# Minibinder design against a PqqD family protein

The target is a PqqD family protein from Acidobacteriota, possibly a single domain of it. Its binding site spans helices, strands and loops, mixing hydrophobic side chains with many basic ones. The binder is a 94-residue minibinder.

Target sequence: MNSFPDEAFLAVVPFQALSSEPGEDGTVVLIRPKILSKRWTWLLRMMKKPNYRVKLDARGTAVWQACDGVRTVAEVAQVVAEAFPGEPDAIHRTALFIRELARGQFINLFHRPDPLS

Starting design: MKEEEKFKKKLKKIEKRLAKAVKENLEDLLDLLEELRDIIREYYNNKGLLDDDDDSSGYFEVEEDFDKKDIRLDIIIEKFLEKAIDKVIKERNQ

Structure prediction before any mutation:
């Protein structure tokens, strides 16, 4: 049965694509410009509020900090599961959040090169 | 009038026309972007295409001016902007 996350997604490598600032109690705030297209970023100068500021909670912060361009989704989920033991469906929930970060262009997703190719 | 004064006078007239053209076209562009945002928001909301997955939230906290739907709308709008500039470039090169 195919269900999310599948093995293909678990093998993807997430990497932070945007900057962040320290938040309260060790959390982070993600700073997302409202326009990311290079040909159109000049429009940001016309805006009173050119960035979204996205506050993460403790679990979201742990996921974000683990998205280092080296760990796979599975490895990120393991790091978060160890940091927050007793959370149900930790792999599934972490994968859903990583997908949301990718959909919002907060992270880039890469494929780890096959060392035997 | 000296030749230099005539030149400067011509430049001043053109500079004024350039400023007016830039202002008018930029204001039109910004108005169109707001209209596009409204059209996309209405259509995608009615189809439920901007909704988050069930039980996927909980890692974001409340933000004053943040709605996850707004980020998704901006991504869609950027795709329209890229299509528009690509179309202009293709037409100019034909």
């Amino acid at each position: 049965m195919n269900s999310f996350p599948d093995e293909a997604f678990l093998a993807v490598v997430p990497f932070q694509a945007l900057s962040s600032e320290p938040g309260e109690d060790g959390t982070v705030v993600l700073i997302r410009p409202k326009i990311l297209s290079k040909r159109w970023t000049w429009l940001l100068r016309m805006m009173k509020k050119p960035n979204y500021r996205v506050k993460l909670d403790a679990r979201g912060t742990a996921v974000w900090q683990a998205c280092d361009g080296v760990r796979t989704v599975a490895e990120v989920a393991q790091v978060v599961a160890e940091a927050f033991p007793g959370e149900p469906d930790a792999i599934h929930r972490t994968a859903l959040f990583i997908r949301e970060l990718a959909r919002g262009q907060f992270i880039n997703l890469f494929h780890r090169p096959d060392p035997l190719s | 009038m000296k030749e230099e004064e005539k030149f400067k006078k011509k430049l001043k007239k053109i500079e004024k026309r350039l400023a007016k053209a830039v202002k008018e076209n930029l204001e039109d562009l910004l108005d169109l972007l707001e209209e596009l945002r409204d059209i996309i928001r209405e259509y995608y909301n009615n189809k439920g295409l901007l909704d988050d997955d069930d039980d996927s939230s909980g890692y974001f906290e409340v933000e004053e001016d943040f709605d996850k739907k707004d980020i998704r709308l901006d991504i869609i709008i950027e795709k329209f902007l890229e299509k528009a500039i690509d179309k202009v470039i293709k037409e100019r090169n034909q």

All structures and binding changes below came from computational prediction, not from experiments. Each variant was made from the best design so far and compared with it.

## D53G and Y59I

Binder loop residue D53 formed a salt bridge with target R103 but lay near the like-charged E100. Binder Y59, also in a loop, made a backbone hydrogen bond with target D57 and rested against R59, G60, V63 and F97.

Predicted binding was about the same, and neither substitution was kept. G53 had no steady contact and I59 touched only target R59. New contacts elsewhere, including those of binder E63 with target R53, may have compensated.

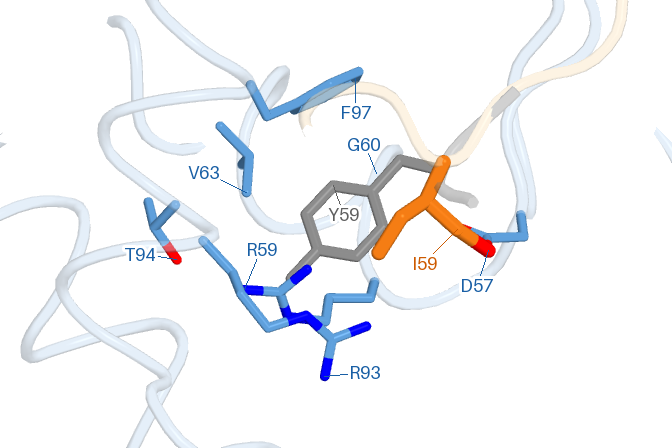
Y59I near target D57, R59 and F97, with the old side chain gray, the new one orange and target residues blue. Here and below, any dashes link polar atoms that lie close in one sampled model; the text goes by what most predictions agree on, which may be fewer bonds.

## D53N and D86E

This variant neutralized binder D53 and lengthened D86, a helix 3 residue paired with target R39.

Computed binding hardly moved, so the starting design stayed. E86 preserved its salt bridge, while N53 lost steady contact. Removing the charge at 53 probably gave up an attraction and a repulsion together.

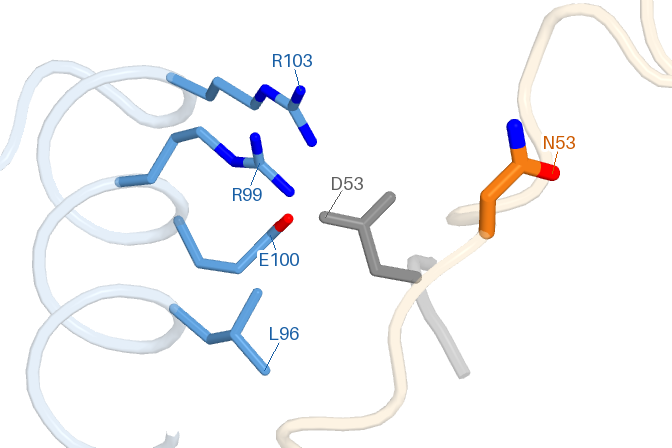
D53N beside target E100 and R103.

## Y59F

The substitution removed the hydroxyl from binder Y59, whose ring lay against target R59 and F97.

Predicted affinity was essentially unchanged, and the substitution was dropped. F59 retained all the tyrosine's contacts and added target R93, suggesting that the hydroxyl contributed little.

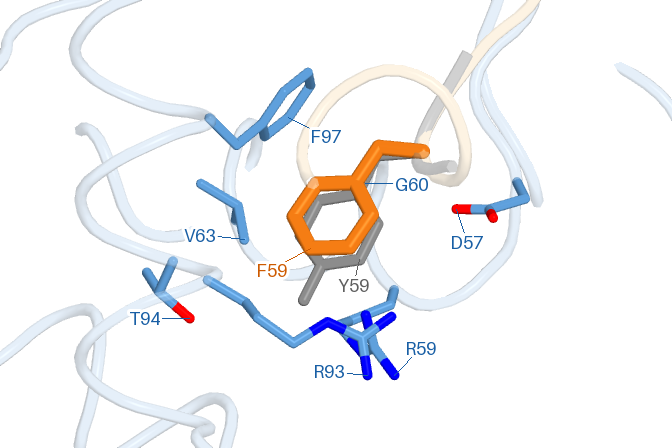
Y59F among target D57, R59, R93 and F97.

## Y59F and I85K

Y59F was now combined with a lysine in place of binder I85, which leaned on target R39 from helix 3.

Predicted binding was far weaker, and the binder could not be placed with confidence. Since Y59F alone had been neutral, I85K was the likely cause, perhaps because it put a positive charge beside the target's arginine. The pair was discarded.

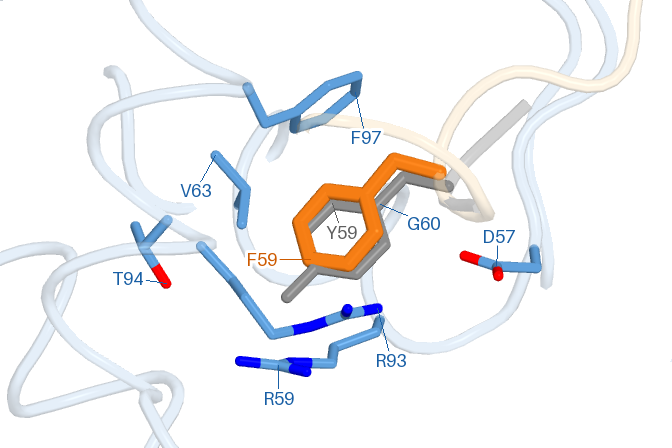
Y59F with target D57, R59, V63 and F97.

## L30H and E78D

Binder L30, in helix 2, only grazed target L43. Binder E78, in helix 3, touched target I35 and hydrogen-bonded to the backbone of L36 and S37.

Computed binding stayed level, and neither change was adopted. H30 made no steady contact, but the leucine had offered little to lose. The shorter D78 still bonded to the target L36 backbone, which may have sufficed.

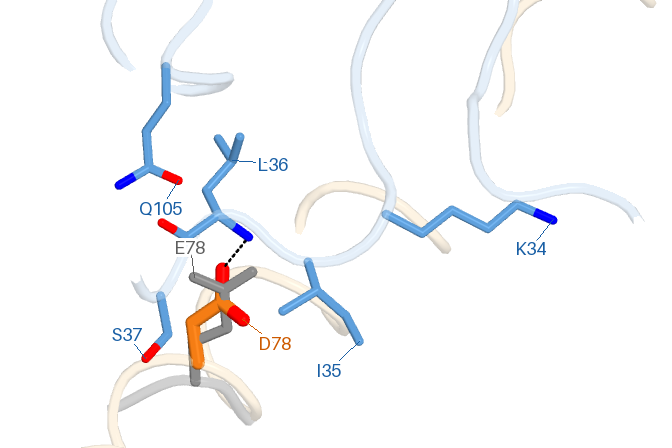
E78D beside target I35, L36 and S37.

## I71M

Binder I71, in helix 3, nestled among target R32, Y52, G104 and F106.

The substitution was predicted to leave binding much as it was and was not retained. Methionine reached the same four residues, so a flexible hydrophobic chain apparently filled this space about as well as a branched one.

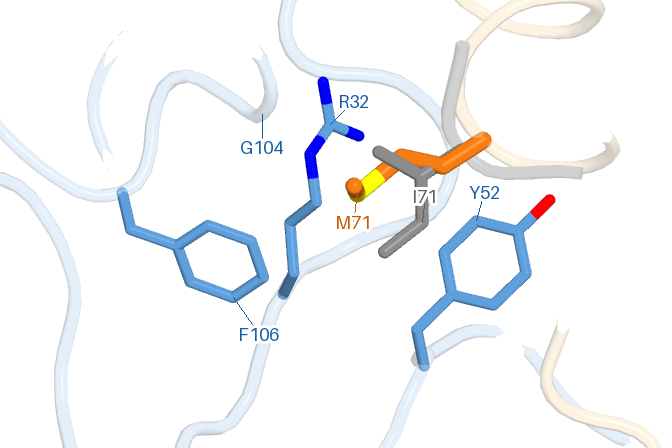
I71M among target R32, Y52, G104 and F106.

## D53M

A hydrophobic side chain replaced binder D53, between target E100 and R103.

Predicted binding showed no real change, leaving the starting design in place. M53 lost the salt bridge and only brushed target E100. As with glycine and asparagine, the result suggested that the aspartate brought little net benefit.

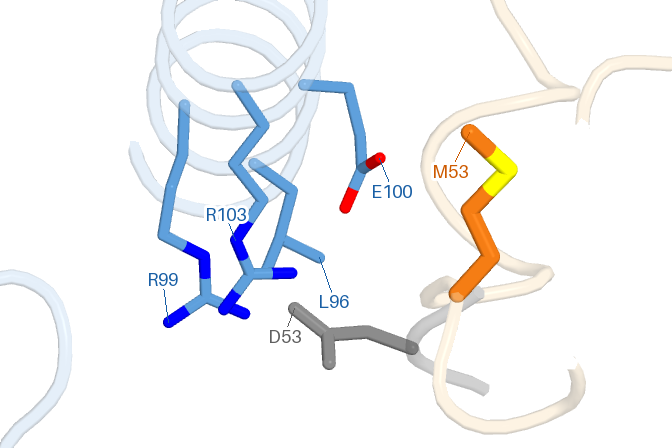
D53M near target E100 and R103.

## Y59Q and F60L

Two neighboring binder aromatics were replaced: Y59, against target R59, G60, V63 and F97, and strand residue F60, against target V54, L56 and F97.

Predicted binding was stronger, and this became the best design so far. Q59 kept the backbone bond to target D57 and contact with F97, while L60 touched V54, F97 and E100. Binder E63 gained a backbone bond with target R53, V62 met target Y52, and S56 bonded to target E100. Smaller side chains may have let the strands pair more closely, though neither substitution was tested alone.

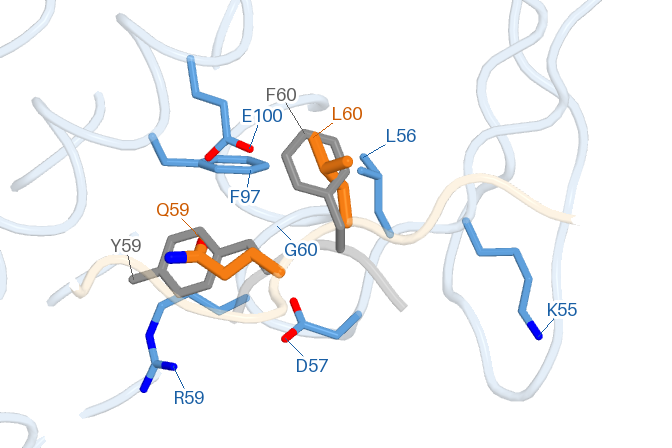
Y59Q and F60L with target L56, D57, F97 and E100.

## E64D and I85Y

Binder loop residue E64 touched target K49 and formed a salt bridge with it. Binder I85 now lay against both target R39 and W40.

Computed binding went up, and both substitutions were carried forward. D64 held the salt bridge. Y85 kept both neighbors and added a hydrogen bond to target R39, which lost its bridge to binder D86. An aromatic ring plausibly suited the flat arginine and tryptophan groups, but the gain could not be assigned to one substitution.

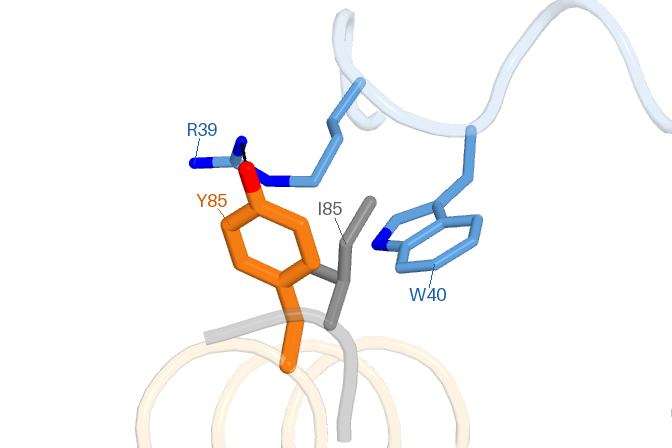
I85Y beside target R39 and W40.

## R37K and F66D

Both binder residues met target Y52: R37 through a hydrogen bond from helix 2, and F66 through packing from a loop.

Predicted affinity was much lower, and the variant was set aside. K37 and D66 scarcely reached the tyrosine. Binder D64 also lost target K49, and I71 lost target F106. Removing two supports from Y52 probably loosened the surrounding interface.

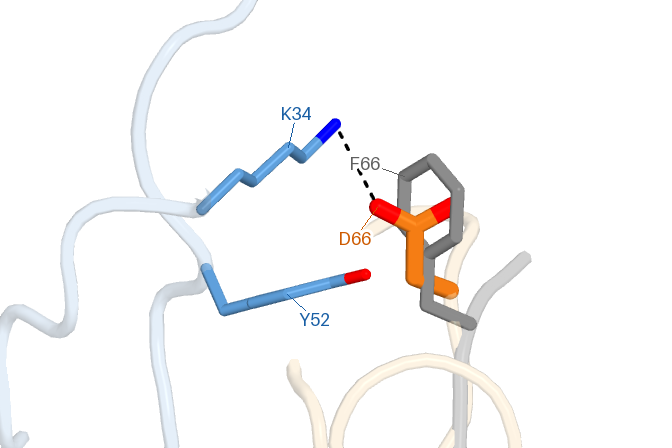
F66D near target K34 and Y52.

## Q59A and L81F

Binder Q59 touched target D57 and F97, while L81, in helix 3, rested on target W40.

The pair was predicted to weaken binding and was not kept. A59 still bonded to target D57 through its backbone but no longer reached F97, and F81 found no partner beyond W40. Either lost packing at 59 or added bulk at 81 could have been responsible.

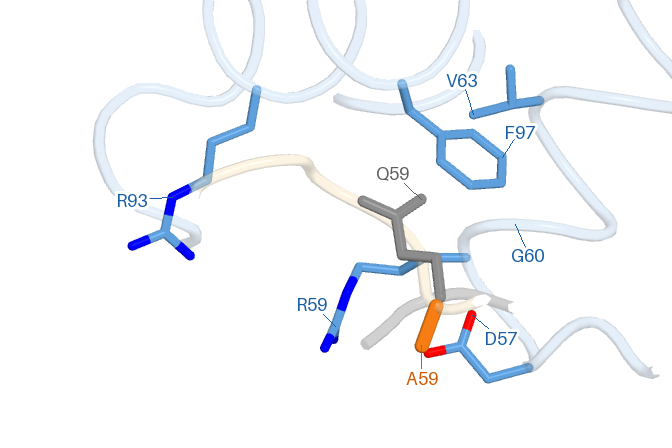
Q59A with target D57, R59 and F97.

## L30I and I71Y

Binder L30 by now contacted target M46, and I71 sat against target R32, Y52 and F106.

Computed binding fell sharply, so both were left behind. I30 added target L43, and Y71 added G104 and a hydrogen bond to E100. However, binder D64 and K68 lost their salt bridges to target K49 and E100. The large ring may have displaced its neighbors, although L30I could also have contributed.

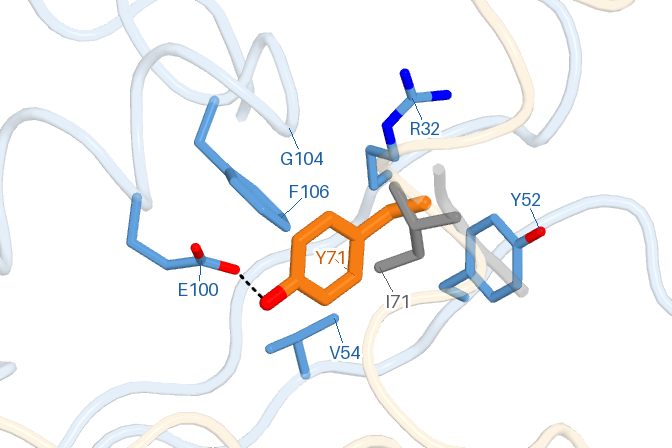
I71Y among target R32, Y52, E100 and F106.

## L60M and E78F

Binder L60 touched target V54 and F97, while E78 hydrogen-bonded to the target backbone at L36 and S37.

Predicted affinity was about equal, and the best design so far stood. M60 additionally reached target L56, L101 and F106, among others. F78 lay against target I35 and W40 but could not form the hydrogen bonds. Extra packing may have offset the lost polar contacts.

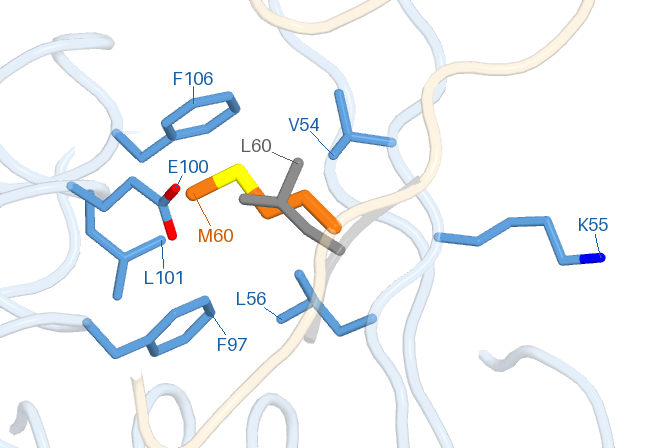
L60M among target V54, L56, F97 and F106.

## F66M and Y85Q

Two binder rings were replaced: F66, against target Y52, and Y85, which contacted target R39 and W40 and hydrogen-bonded to R39.

Computed binding went down, and the rings were retained. M66 and Q85 touched the same partners, but the hydrogen bond disappeared, while binder D86 regained its salt bridge. Flexible chains perhaps covered these flat groups less well, at one position or both.

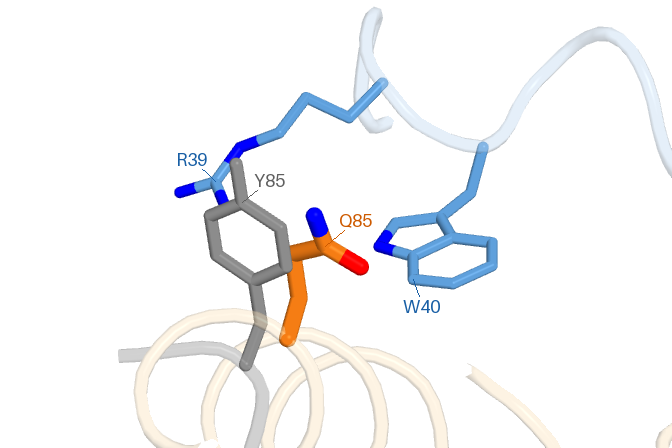
Y85Q beside target R39 and W40.

## D64Q and D74W

Binder D64 paired with target K49, and D74, in helix 3, touched and hydrogen-bonded to target Y52.

Predicted binding was much weaker, and the variant went no further. Neutral Q64 lost steady contact. W74 still bonded to the tyrosine and also reached target K34, I35 and M47. Losing acidic groups on this basic surface, or crowding by the tryptophan, may have outweighed those additions.

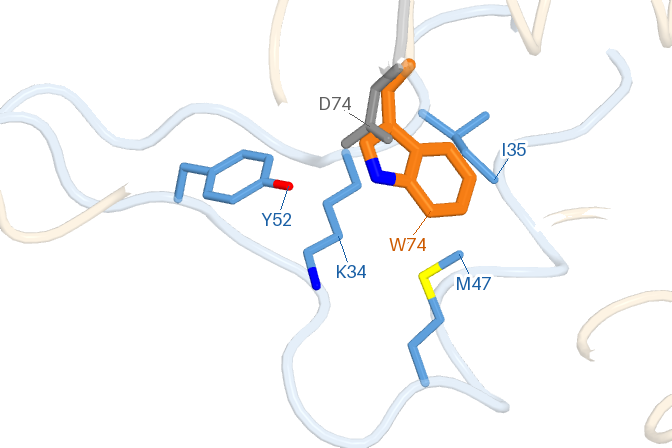
D74W among target K34, I35, M47 and Y52.

## L26P

Binder L26, in helix 2, lay against target W42 and M46.

Proline was predicted to strengthen binding, and it was kept. P26 itself only skimmed target M46, but binder V22, L29 and L30 gained contacts with target W40, W42 and M47, respectively. Binder E82 lost some contact with target R39 and W40. The proline's own contacts did not explain the gain; it may have repositioned the helix.

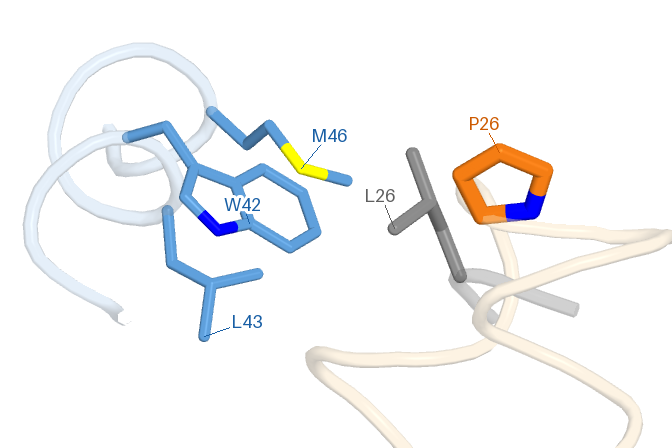
L26P near target W42, L43 and M46.

## The final design

The L26P variant was the best overall, carrying L26P, Y59Q, F60L, E64D and I85Y. Its predicted binding was far stronger than the starting design's, and its interface was modelled with confidence.

Final sequence: MKEEEKFKKKLKKIEKRLAKAVKENPEDLLDLLEELRDIIREYYNNKGLLDDDDDSSGQLEVEDDFDKKDIRLDIIIEKFLEKAYDKVIKERNQ

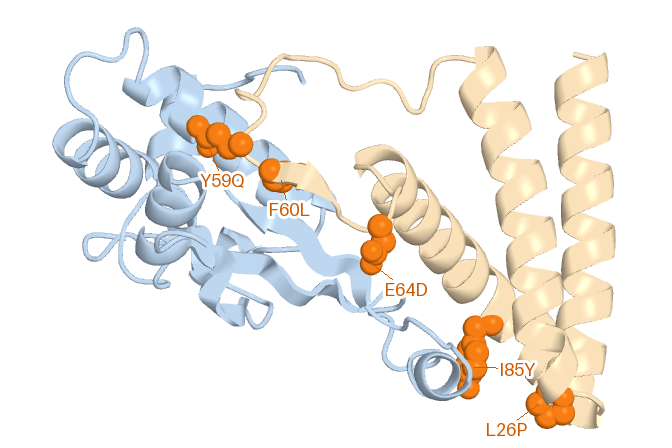
The final complex, with the target pale blue, the binder pale orange and side chains that differ from the start as orange spheres.

## What this target wants from a binder

The predictions favored backbone pairing of binder residues 59, 61 and 63 with target D57, K55 and R53, with glutamine at 59 and leucine or methionine at 60 reaching target F97. Around target Y52, they favored binder R37, an aromatic at 66, isoleucine or methionine at 71 and aspartate at 74.

Acidic binder residues at 64 and 82 suited target K49 and R39, and tyrosine at 85 covered R39 and W40. With proline at 26, hydrophobic binder residues 22, 29 and 30 met the patch from target W40 to M47. Binder positions 53 and 78 appeared tolerant.

The predictions argued against lysine at 85 and, less certainly because the changes came in pairs, against large aromatics at 71 or 74, replacing the ring at 66 and removing the charge at 64. More contacts alone did not ensure stronger predicted binding.